Target: GNAT superfamily N-acetyltransferase, from Actinomycetospora (the sequence may be one domain of it)

Target sequence: MSEWTWTAEPTPVWDATKADAFSPAGPGLHGLGSPSEGDALGDAWWRIGTADGEVAGFGRLDDTWGDAEVLVAVVPAFRGHGVGSWAMNRLAEEAAARSLNYVYNVVPVNHPDREGVQAWLSSQGFDARDTGELRRRVRVTDTAVTPSSS

Starting design, a minibinder: SSKYRPKTYTNTIIAKNEEDFAAKLARKGVRLNEKVGDEDREVPMDEDSKLAPAKKLGADFVTVRIKKEGLKYTVSLIAYYRQ

A model of the two together, with the target as the first chain:
């Protein structure tokens, strides 16, 4: 049973808590550039919390014309505890509720552990595309037949 | 009757300035030929930019409509499908 909470942020901003979740790699590897404290963030964001009210991480959906780029950032102290996998399933549910078809991610070629991140995404049900994009289908069709991705 | 059926995809982009907006929009595969004004209107896309969203969506063509309200940009991509 998961003890994590999932709270939508109605007015997401860059702050020290997000900076901690993105350390040490930083927000630049996720397309966020170099935000300053208090900068308004776009897209949909959720805070991942513990029962005690601590922040364990964040999830984001960046809706991109029928699919969404996903981002999961886990606070270093909470890594290795299943937060990332839990958050990814919540993001897939949020994408499905928005009638999106896929969630996706592109691991930058300069990522220091690119193969490790890609392997993790594959373990989360993402399939690689020729473009280097990894994507996961989030909607189940009404026919009970799941189309193959490709 | 109409020759095409439209489908609209709407996103909100928060951006510090036009350069920041253009960069964020480009991450979504859209580049514009004109600056965005305050009016809710169709904004011409860069010719090379039109093809990728249309191909991704299986559409015959796409247009984009943008309304800027301060730092908030409401972007509607309209995909057209031949009936």

Everything said here about structure and binding comes from computed models; none of it was measured.

## I14L + K16H

The first mutant carried two substitutions, I14L on binder strand 1 and K16H in the loop after it, and is predicted to diminish binding relative to the starting design. In the starting design, I14 only grazed target A40 and G42, while K16 formed a salt bridge with target D39. L14 made similarly light contact, with target P12 and A40, and H16 kept no more than a brush against A40. The likelier cost is the lost salt bridge, since histidine is a weaker partner for an acid than lysine, but the two substitutions were not separated. The starting design remained the running best.

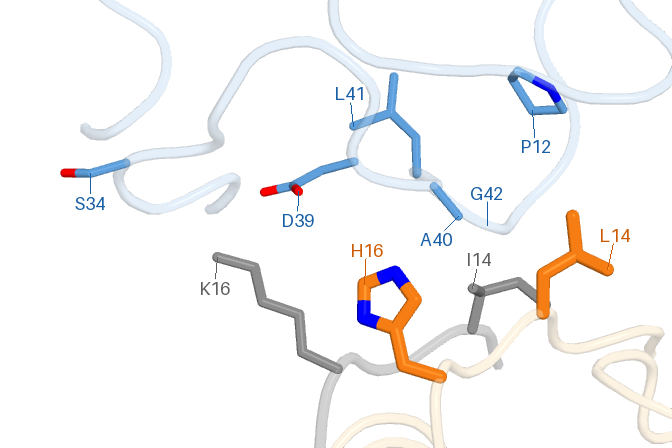
Close-up of I14L and K16H, with the old side chains in gray, the new ones in orange and target residues P12, S34, D39, A40, L41 and G42 in blue. Only one of the repeated predictions is pictured each time, with dashes for its possible hydrogen bonds; a bond that most other predictions lack is treated as absent in the text.

## Y9W + K28N

This mutant paired Y9W on strand 1 with K28N on helix 1, and is expected to reduce affinity sharply. In the running best, Y9 lay against target W65 and G66. K28 did several jobs: salt bridges with target D43 and D62, a side-chain H-bond to the backbone of D63, contact with T64 and W65, and an H-bond from its own backbone to W65. With both residues changed, the model no longer placed the binder with any confidence. Asparagine has no charge to offer the target's acids, which probably hurt, though the part played by Y9W is unknown. Neither substitution was kept.

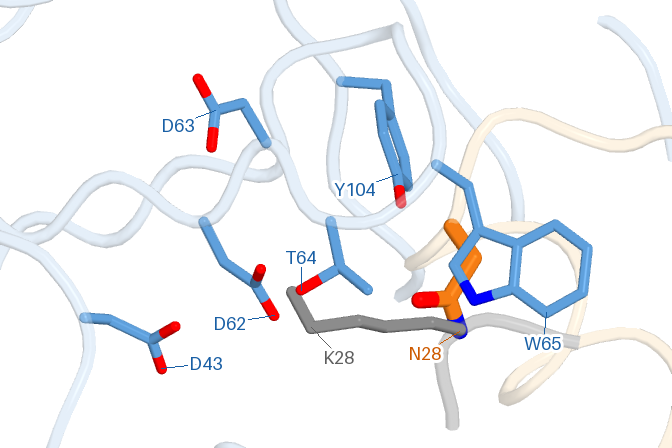
Close-up of K28N, with target residues D43, D62, D63, T64, W65 and Y104.

## T12Y

T12Y, on strand 1, is predicted to diminish binding. T12 had very little to do with the target in the running best, coming only marginally near D43. With tyrosine there, the predicted placement of the binder became unreliable, so no new contact can be read from it. Tyrosine is much larger than threonine, and its bulk may have been hard to accommodate. The running best did not change.

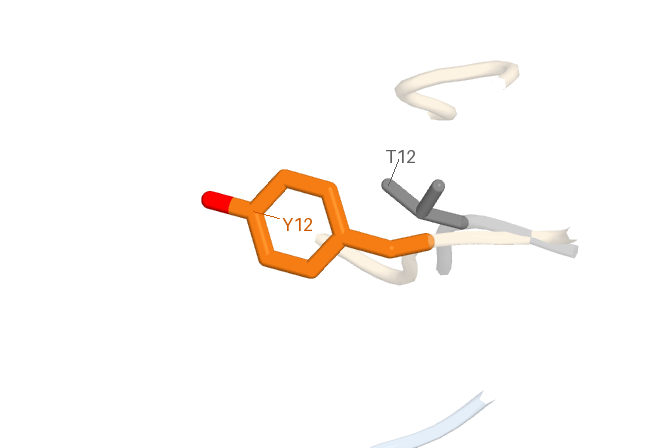
Close-up of T12Y, where no target residue lies close enough to be drawn.

## L77Q

L77Q, on strand 3, is expected to reduce affinity by a wide margin. In the running best, L77 rested against target W65, a large aromatic residue in a loop. The mutant had no dependable predicted pose. Glutamine is close to leucine in size but polar, so the inference is that this spot beside W65 favors a nonpolar side chain. L77 was retained.

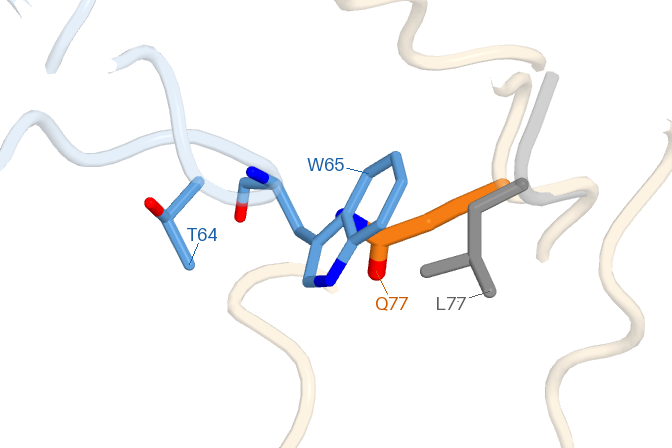
Close-up of L77Q, laid onto the earlier design's pose, with target residues T64 and W65.

## R27Q

A large loss is also predicted for R27Q, on helix 1: the substitution is expected to reduce affinity strongly. R27 had formed salt bridges with target D62 and E69 and lain against G31, despite sitting near the like-charged target R60. Glutamine is polar but uncharged and cannot form those salt bridges, which is the probable reason that the model lost confidence in where the binder sits. R27 stayed in the running best.

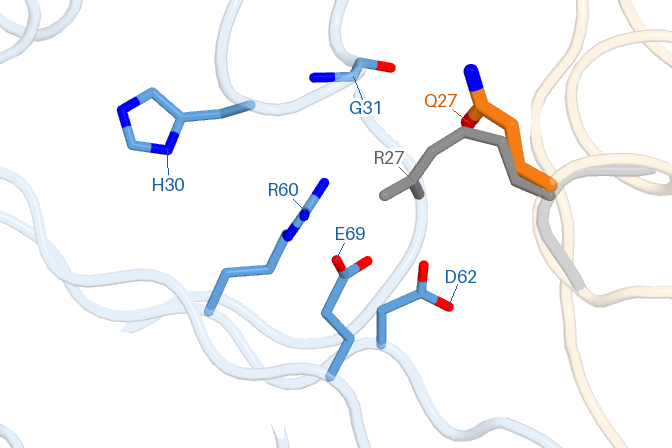
Close-up of R27Q, laid onto the earlier design's pose, with target residues H30, G31, R60, D62 and E69.

## K28Y + V30I

Here K28Y on helix 1 was combined with V30I in the loop that follows, and the pair is predicted to diminish binding severely. K28 had been engaged with target D43, D62, D63, T64 and W65, and V30 had touched W65. The new model gave no trustworthy arrangement for either replacement. Tyrosine lacks lysine's positive charge, a plausible cause given the acids nearby, whereas V30I is a mild change in size. Still, the two were tested only together. The running best kept K28 and V30.

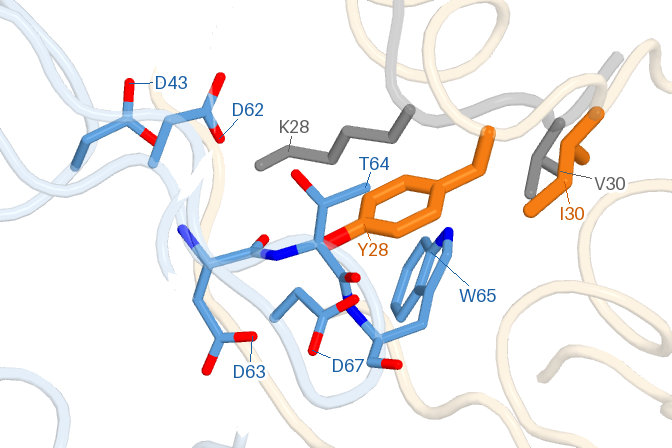
Close-up of K28Y and V30I, laid onto the earlier design's pose, with target residues D43, D62, D63, T64, W65 and D67.

## R27N

R27N is expected to reduce affinity, though the predicted drop was smaller than for R27Q. The running best still had arginine here, bridging to target D62 and E69 and touching G31. N27 made no lasting contact with the target at all. Asparagine is both shorter than arginine and uncharged, which would account for the lost salt bridges. The substitution was not carried forward.

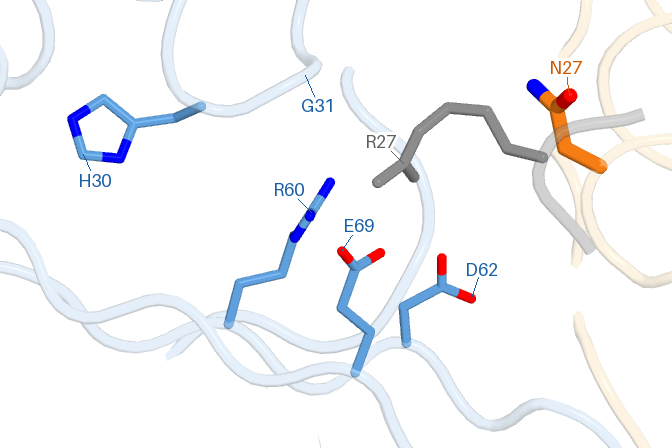
Close-up of R27N, with target residues H30, G31, R60, D62 and E69.

## Y9W + N11R

Y9W returned, this time with N11R, also on strand 1, and the double mutant is predicted to diminish binding greatly. Y9 had lain against target W65 and G66. N11 had contacted D63 and W65 and used its side chain to H-bond the backbone of D63. No convincing pose emerged for the mutant. Both replacements are bulkier than the originals, so crowding is possible, but the predictions do not show which one did the damage. The running best was unchanged.

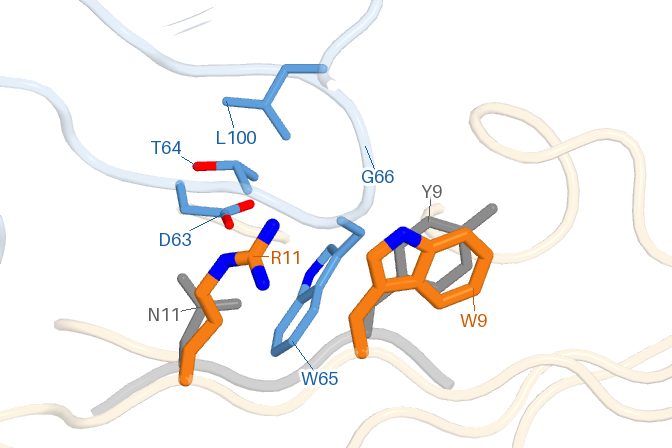
Close-up of Y9W and N11R, laid onto the earlier design's pose, with target residues D63, T64, W65, G66 and L100.

## V75E

V75E, on strand 3, is expected to reduce affinity heavily. V75 had been one of several nonpolar binder residues gathered against target W65. Glutamate left the predicted complex without a settled arrangement. A negative charge is poorly suited to a nonpolar contact with an aromatic ring, and this surface of the target is already rich in acids. V75 remained.

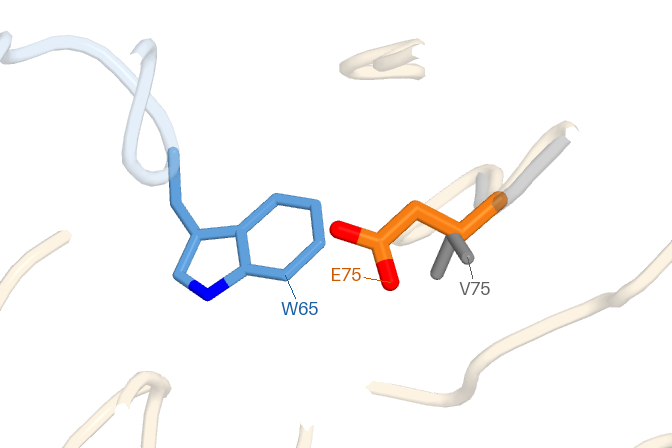
Close-up of V75E, laid onto the earlier design's pose, with target residue W65.

## L77W

With L77W, position 77 received a large aromatic residue, and the mutant is predicted to diminish binding by a large amount. In the running best, L77 sat against target W65. Tryptophan is nonpolar enough for such a neighbor but far bulkier than leucine, and the model could not place the mutant reliably. Size is the likely problem here, as polarity may have been for L77Q. Leucine was kept.

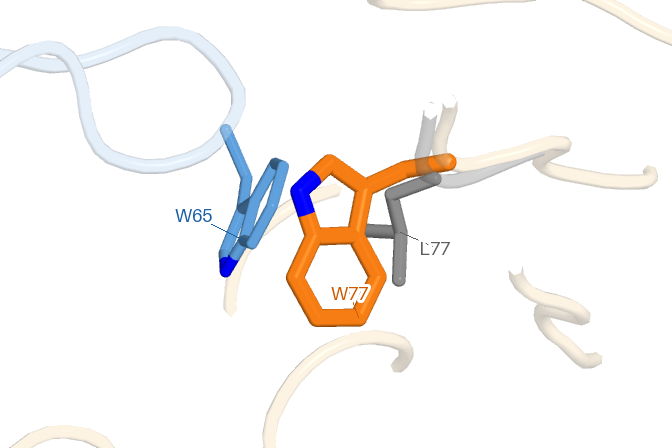
Close-up of L77W, laid onto the earlier design's pose, with target residue W65.

## D20E

D20E, on helix 1, is predicted to boost binding. Neither D20 in the previous design nor E20 in the mutant held any steady contact with the target, so the interface does not explain the gain. The substitution keeps the negative charge and lengthens the side chain slightly; any benefit would have to be indirect. D20E was carried forward, and the design containing it became the running best.

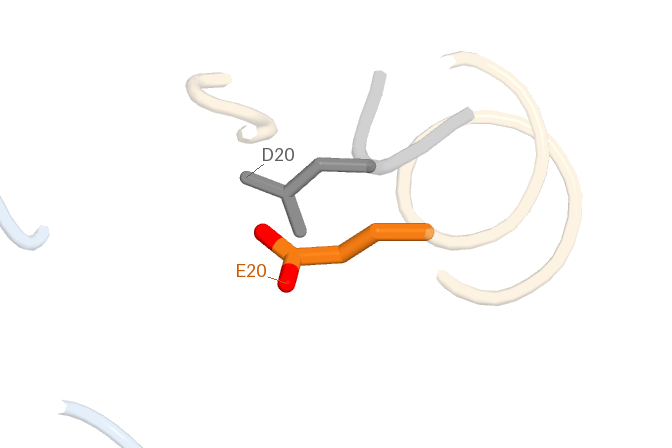
Close-up of D20E, where no target residue lies close enough to be drawn.

## L57Y

L57Y, on helix 2, is expected to reduce affinity compared with the running best, now carrying E20. L57 had only skimmed target W65. Y57 did more on paper: it lay against W65 and its side chain H-bonded the backbone of that residue, while binder L25 also came into contact with W65. In exchange, I14 lost its contact with target A40. The added contacts evidently did not pay for themselves in the prediction, and the contacts alone do not say why. L57 was retained.

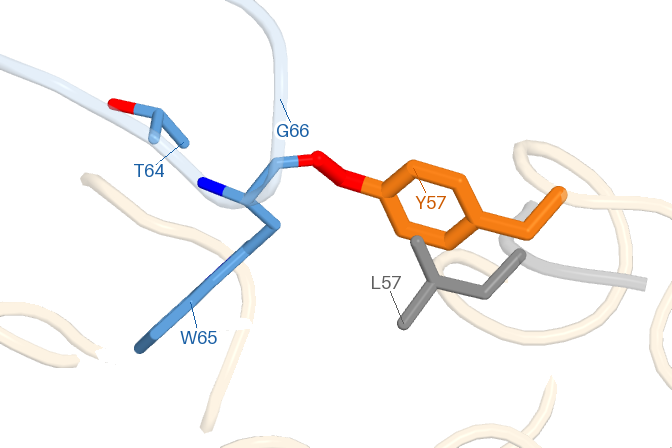
Close-up of L57Y, with target residues T64, W65 and G66.

## K16N + L77Y

This mutant joined K16N in the loop to L77Y on strand 3, and is predicted to diminish binding drastically. The running best used K16 for a salt bridge with target D39 and L77 for contact with W65. Once both were replaced, the binder's predicted position could not be relied on. Asparagine gives up the charge that paired with D39, and tyrosine is larger and more polar than leucine; either could have contributed. Both original residues stayed.

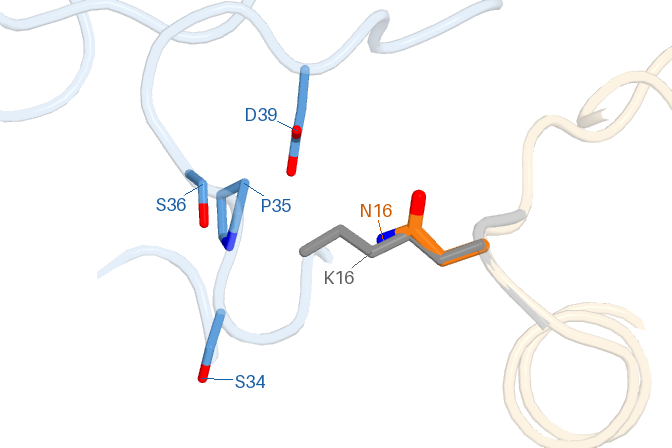
Close-up of K16N, laid onto the earlier design's pose, with target residues S34, P35, S36 and D39.

## Y9W + K28P

Y9W was next paired with K28P on helix 1, and the combination is expected to reduce affinity to a large degree. K28 in the running best bridged to target D62, H-bonded T64 and the backbone of D63 with its side chain, touched T64 and W65, and H-bonded W65 through its own backbone. The mutant yielded no dependable pose. Proline has neither the charge nor the length to replace lysine's side chain, a probable part of the loss, with Y9W's share again unresolved. The running best stood.

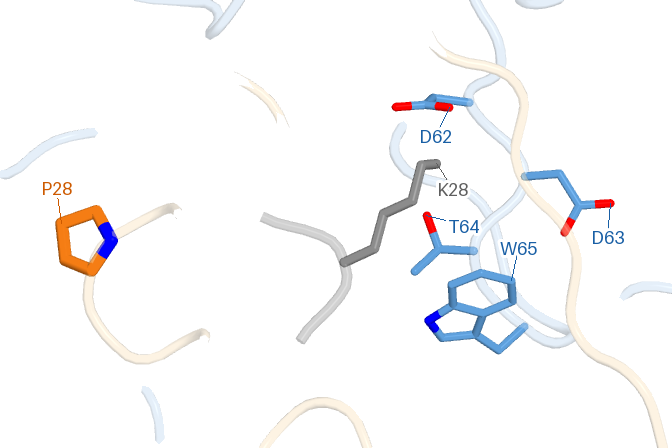
Close-up of K28P, laid onto the earlier design's pose, with target residues D62, D63, T64 and W65.

## I14M + P53L

I14M on strand 1 and P53L on helix 2 were introduced together, and the pair is predicted to boost binding. I14 had touched target A40 and L41; M14 kept both and added G42. P53 had no steady contact with the target, whereas L53 lay against W65. Both replacements are nonpolar and extend the contact surface, which fits the gain, but the credit cannot be divided between them. Both were carried forward alongside E20 in the new running best.

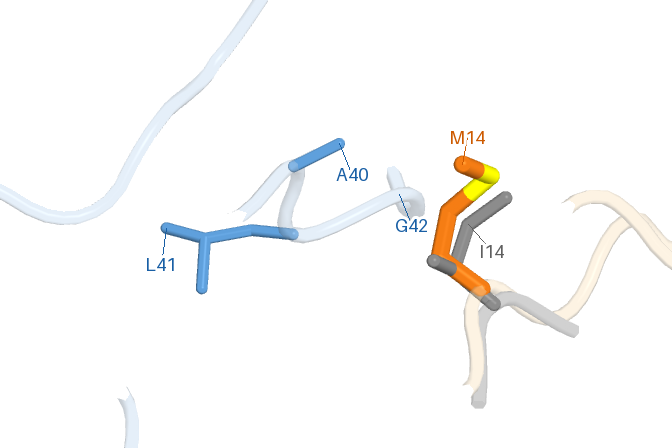
Close-up of I14M, with target residues A40, L41 and G42.

## T12L

T12L, on strand 1, is expected to leave affinity about where it was. T12 had come faintly near target D43, and L12 came just as faintly near G42. Elsewhere, binder L57 gained contact with W65, while K28 lost its H-bond to T64 and V75 lost its contact with W65. These small exchanges may have roughly cancelled. With no predicted advantage, T12L was not adopted.

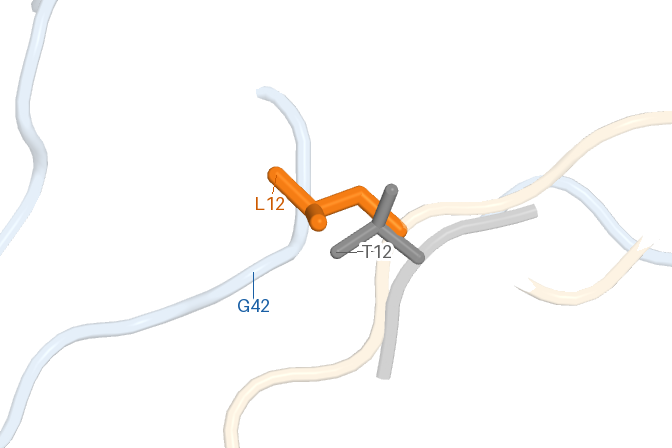
Close-up of T12L, with target residue G42.

## R27K

R27K, a swap of one positive residue for another on helix 1, is predicted to diminish binding markedly. R27 had held a salt bridge with target E69. K27 made none and was instead left near the like-charged target R60. Binder K28 gained a salt bridge with D43, but M14 lost its contacts with A40, L41 and G42. Positive charge alone therefore seems insufficient at this position; arginine's larger side chain may matter too. R27 was kept.

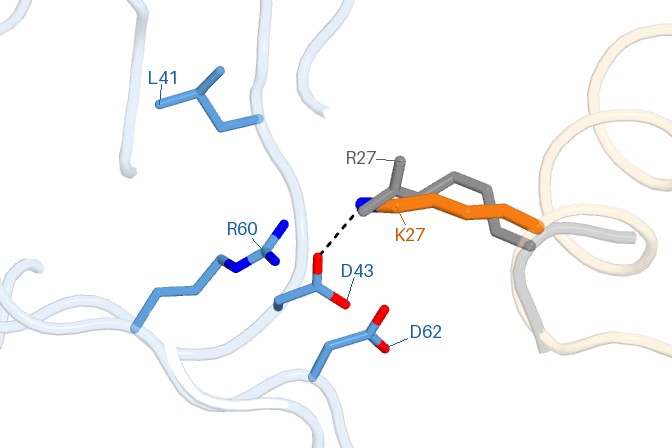
Close-up of R27K, with the old binder laid onto the new pose and target residues L41, D43, R60 and D62.

## Y9A

Y9A, on strand 1, is expected to reduce affinity considerably. Y9 had covered target W65 and G66; A9 still reached W65 but not G66. K16 picked up a side-chain H-bond to the backbone of target S34, yet N11 lost its contact with D63 and M14 its contact with G42. The simplest inference is that alanine is too small to replace the tyrosine ring. Y9 remained in the running best.

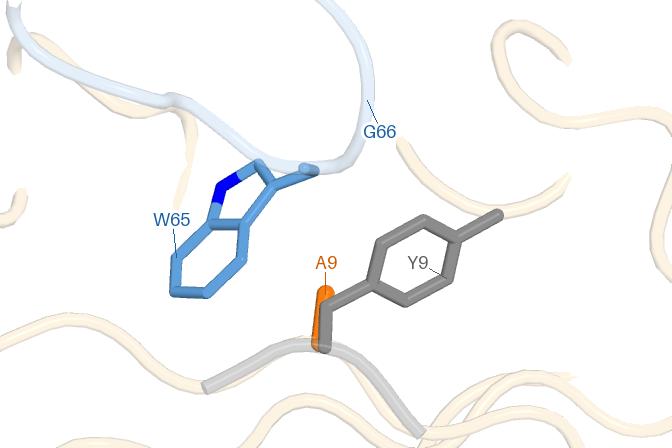
Close-up of Y9A, with target residues W65 and G66.

## N11A

N11A, on strand 1, is predicted to boost binding. N11 had contacted target D63 and W65 and H-bonded the backbone of D63 with its side chain. A11 kept only the contact with W65, and K28 lost its H-bond to T64. The gain came despite fewer listed contacts, so they do not explain it; perhaps a small nonpolar residue simply suits the space beside W65 better than a polar one. N11A joined E20, M14 and L53.

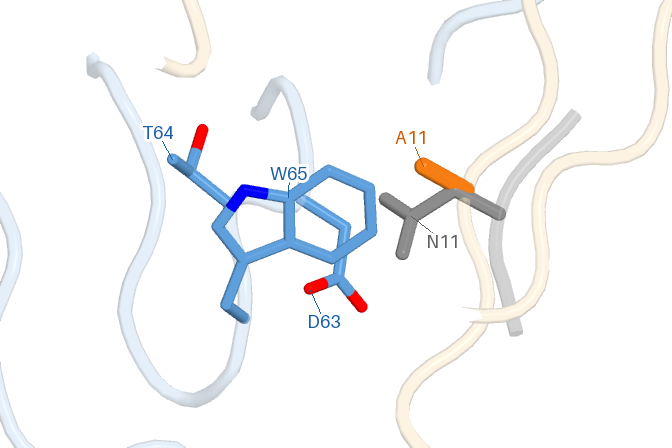
Close-up of N11A, with target residues D63, T64 and W65.

## The overall best

The best design overall was this last one, carrying I14M, D20E, P53L and N11A. It is predicted to bind far better than the starting design, with a confidently modelled interface.

Final design: SSKYRPKTYTATIMAKNEEEFAAKLARKGVRLNEKVGDEDREVPMDEDSKLALAKKLGADFVTVRIKKEGLKYTVSLIAYYRQ

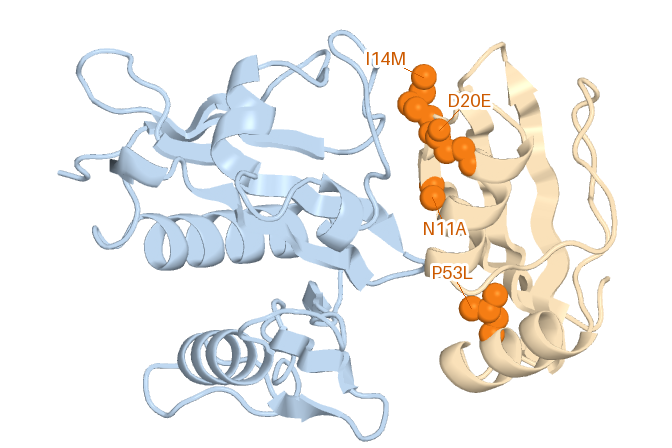
The whole final complex, with the target in pale blue, the binder in pale orange and the side chains that differ from the starting design as orange spheres.

## What this target wants from a binder

The predictions favor a binder that surrounds target W65 with well-fitted, mostly nonpolar side chains and meets the nearby acids with positive charge. At position 77, leucine was preferred: polar glutamine and bulky tryptophan each brought a large predicted loss. Position 75 favors valine over glutamate. Position 9 favors tyrosine over alanine; tryptophan there fared badly too, but only in combinations. Position 11 favors small alanine, while position 57 is better left as leucine than made tyrosine.

Around the acids, arginine at 27 was favored over glutamine, asparagine and even lysine. Lysine at 28 facing D62 and D63, and at 16 facing D39, also looks valuable, though every replacement at those two positions came with a second substitution. Near A40, L41 and G42, methionine at 14 is promising, with its benefit not separated from that of leucine at 53.

What to avoid is lost positive charge beside the acids, and polar, acidic or oversized side chains against W65. Extra contacts are not a goal in themselves: L57Y gained some and was predicted to be worse, while N11A lost some and was predicted to be better.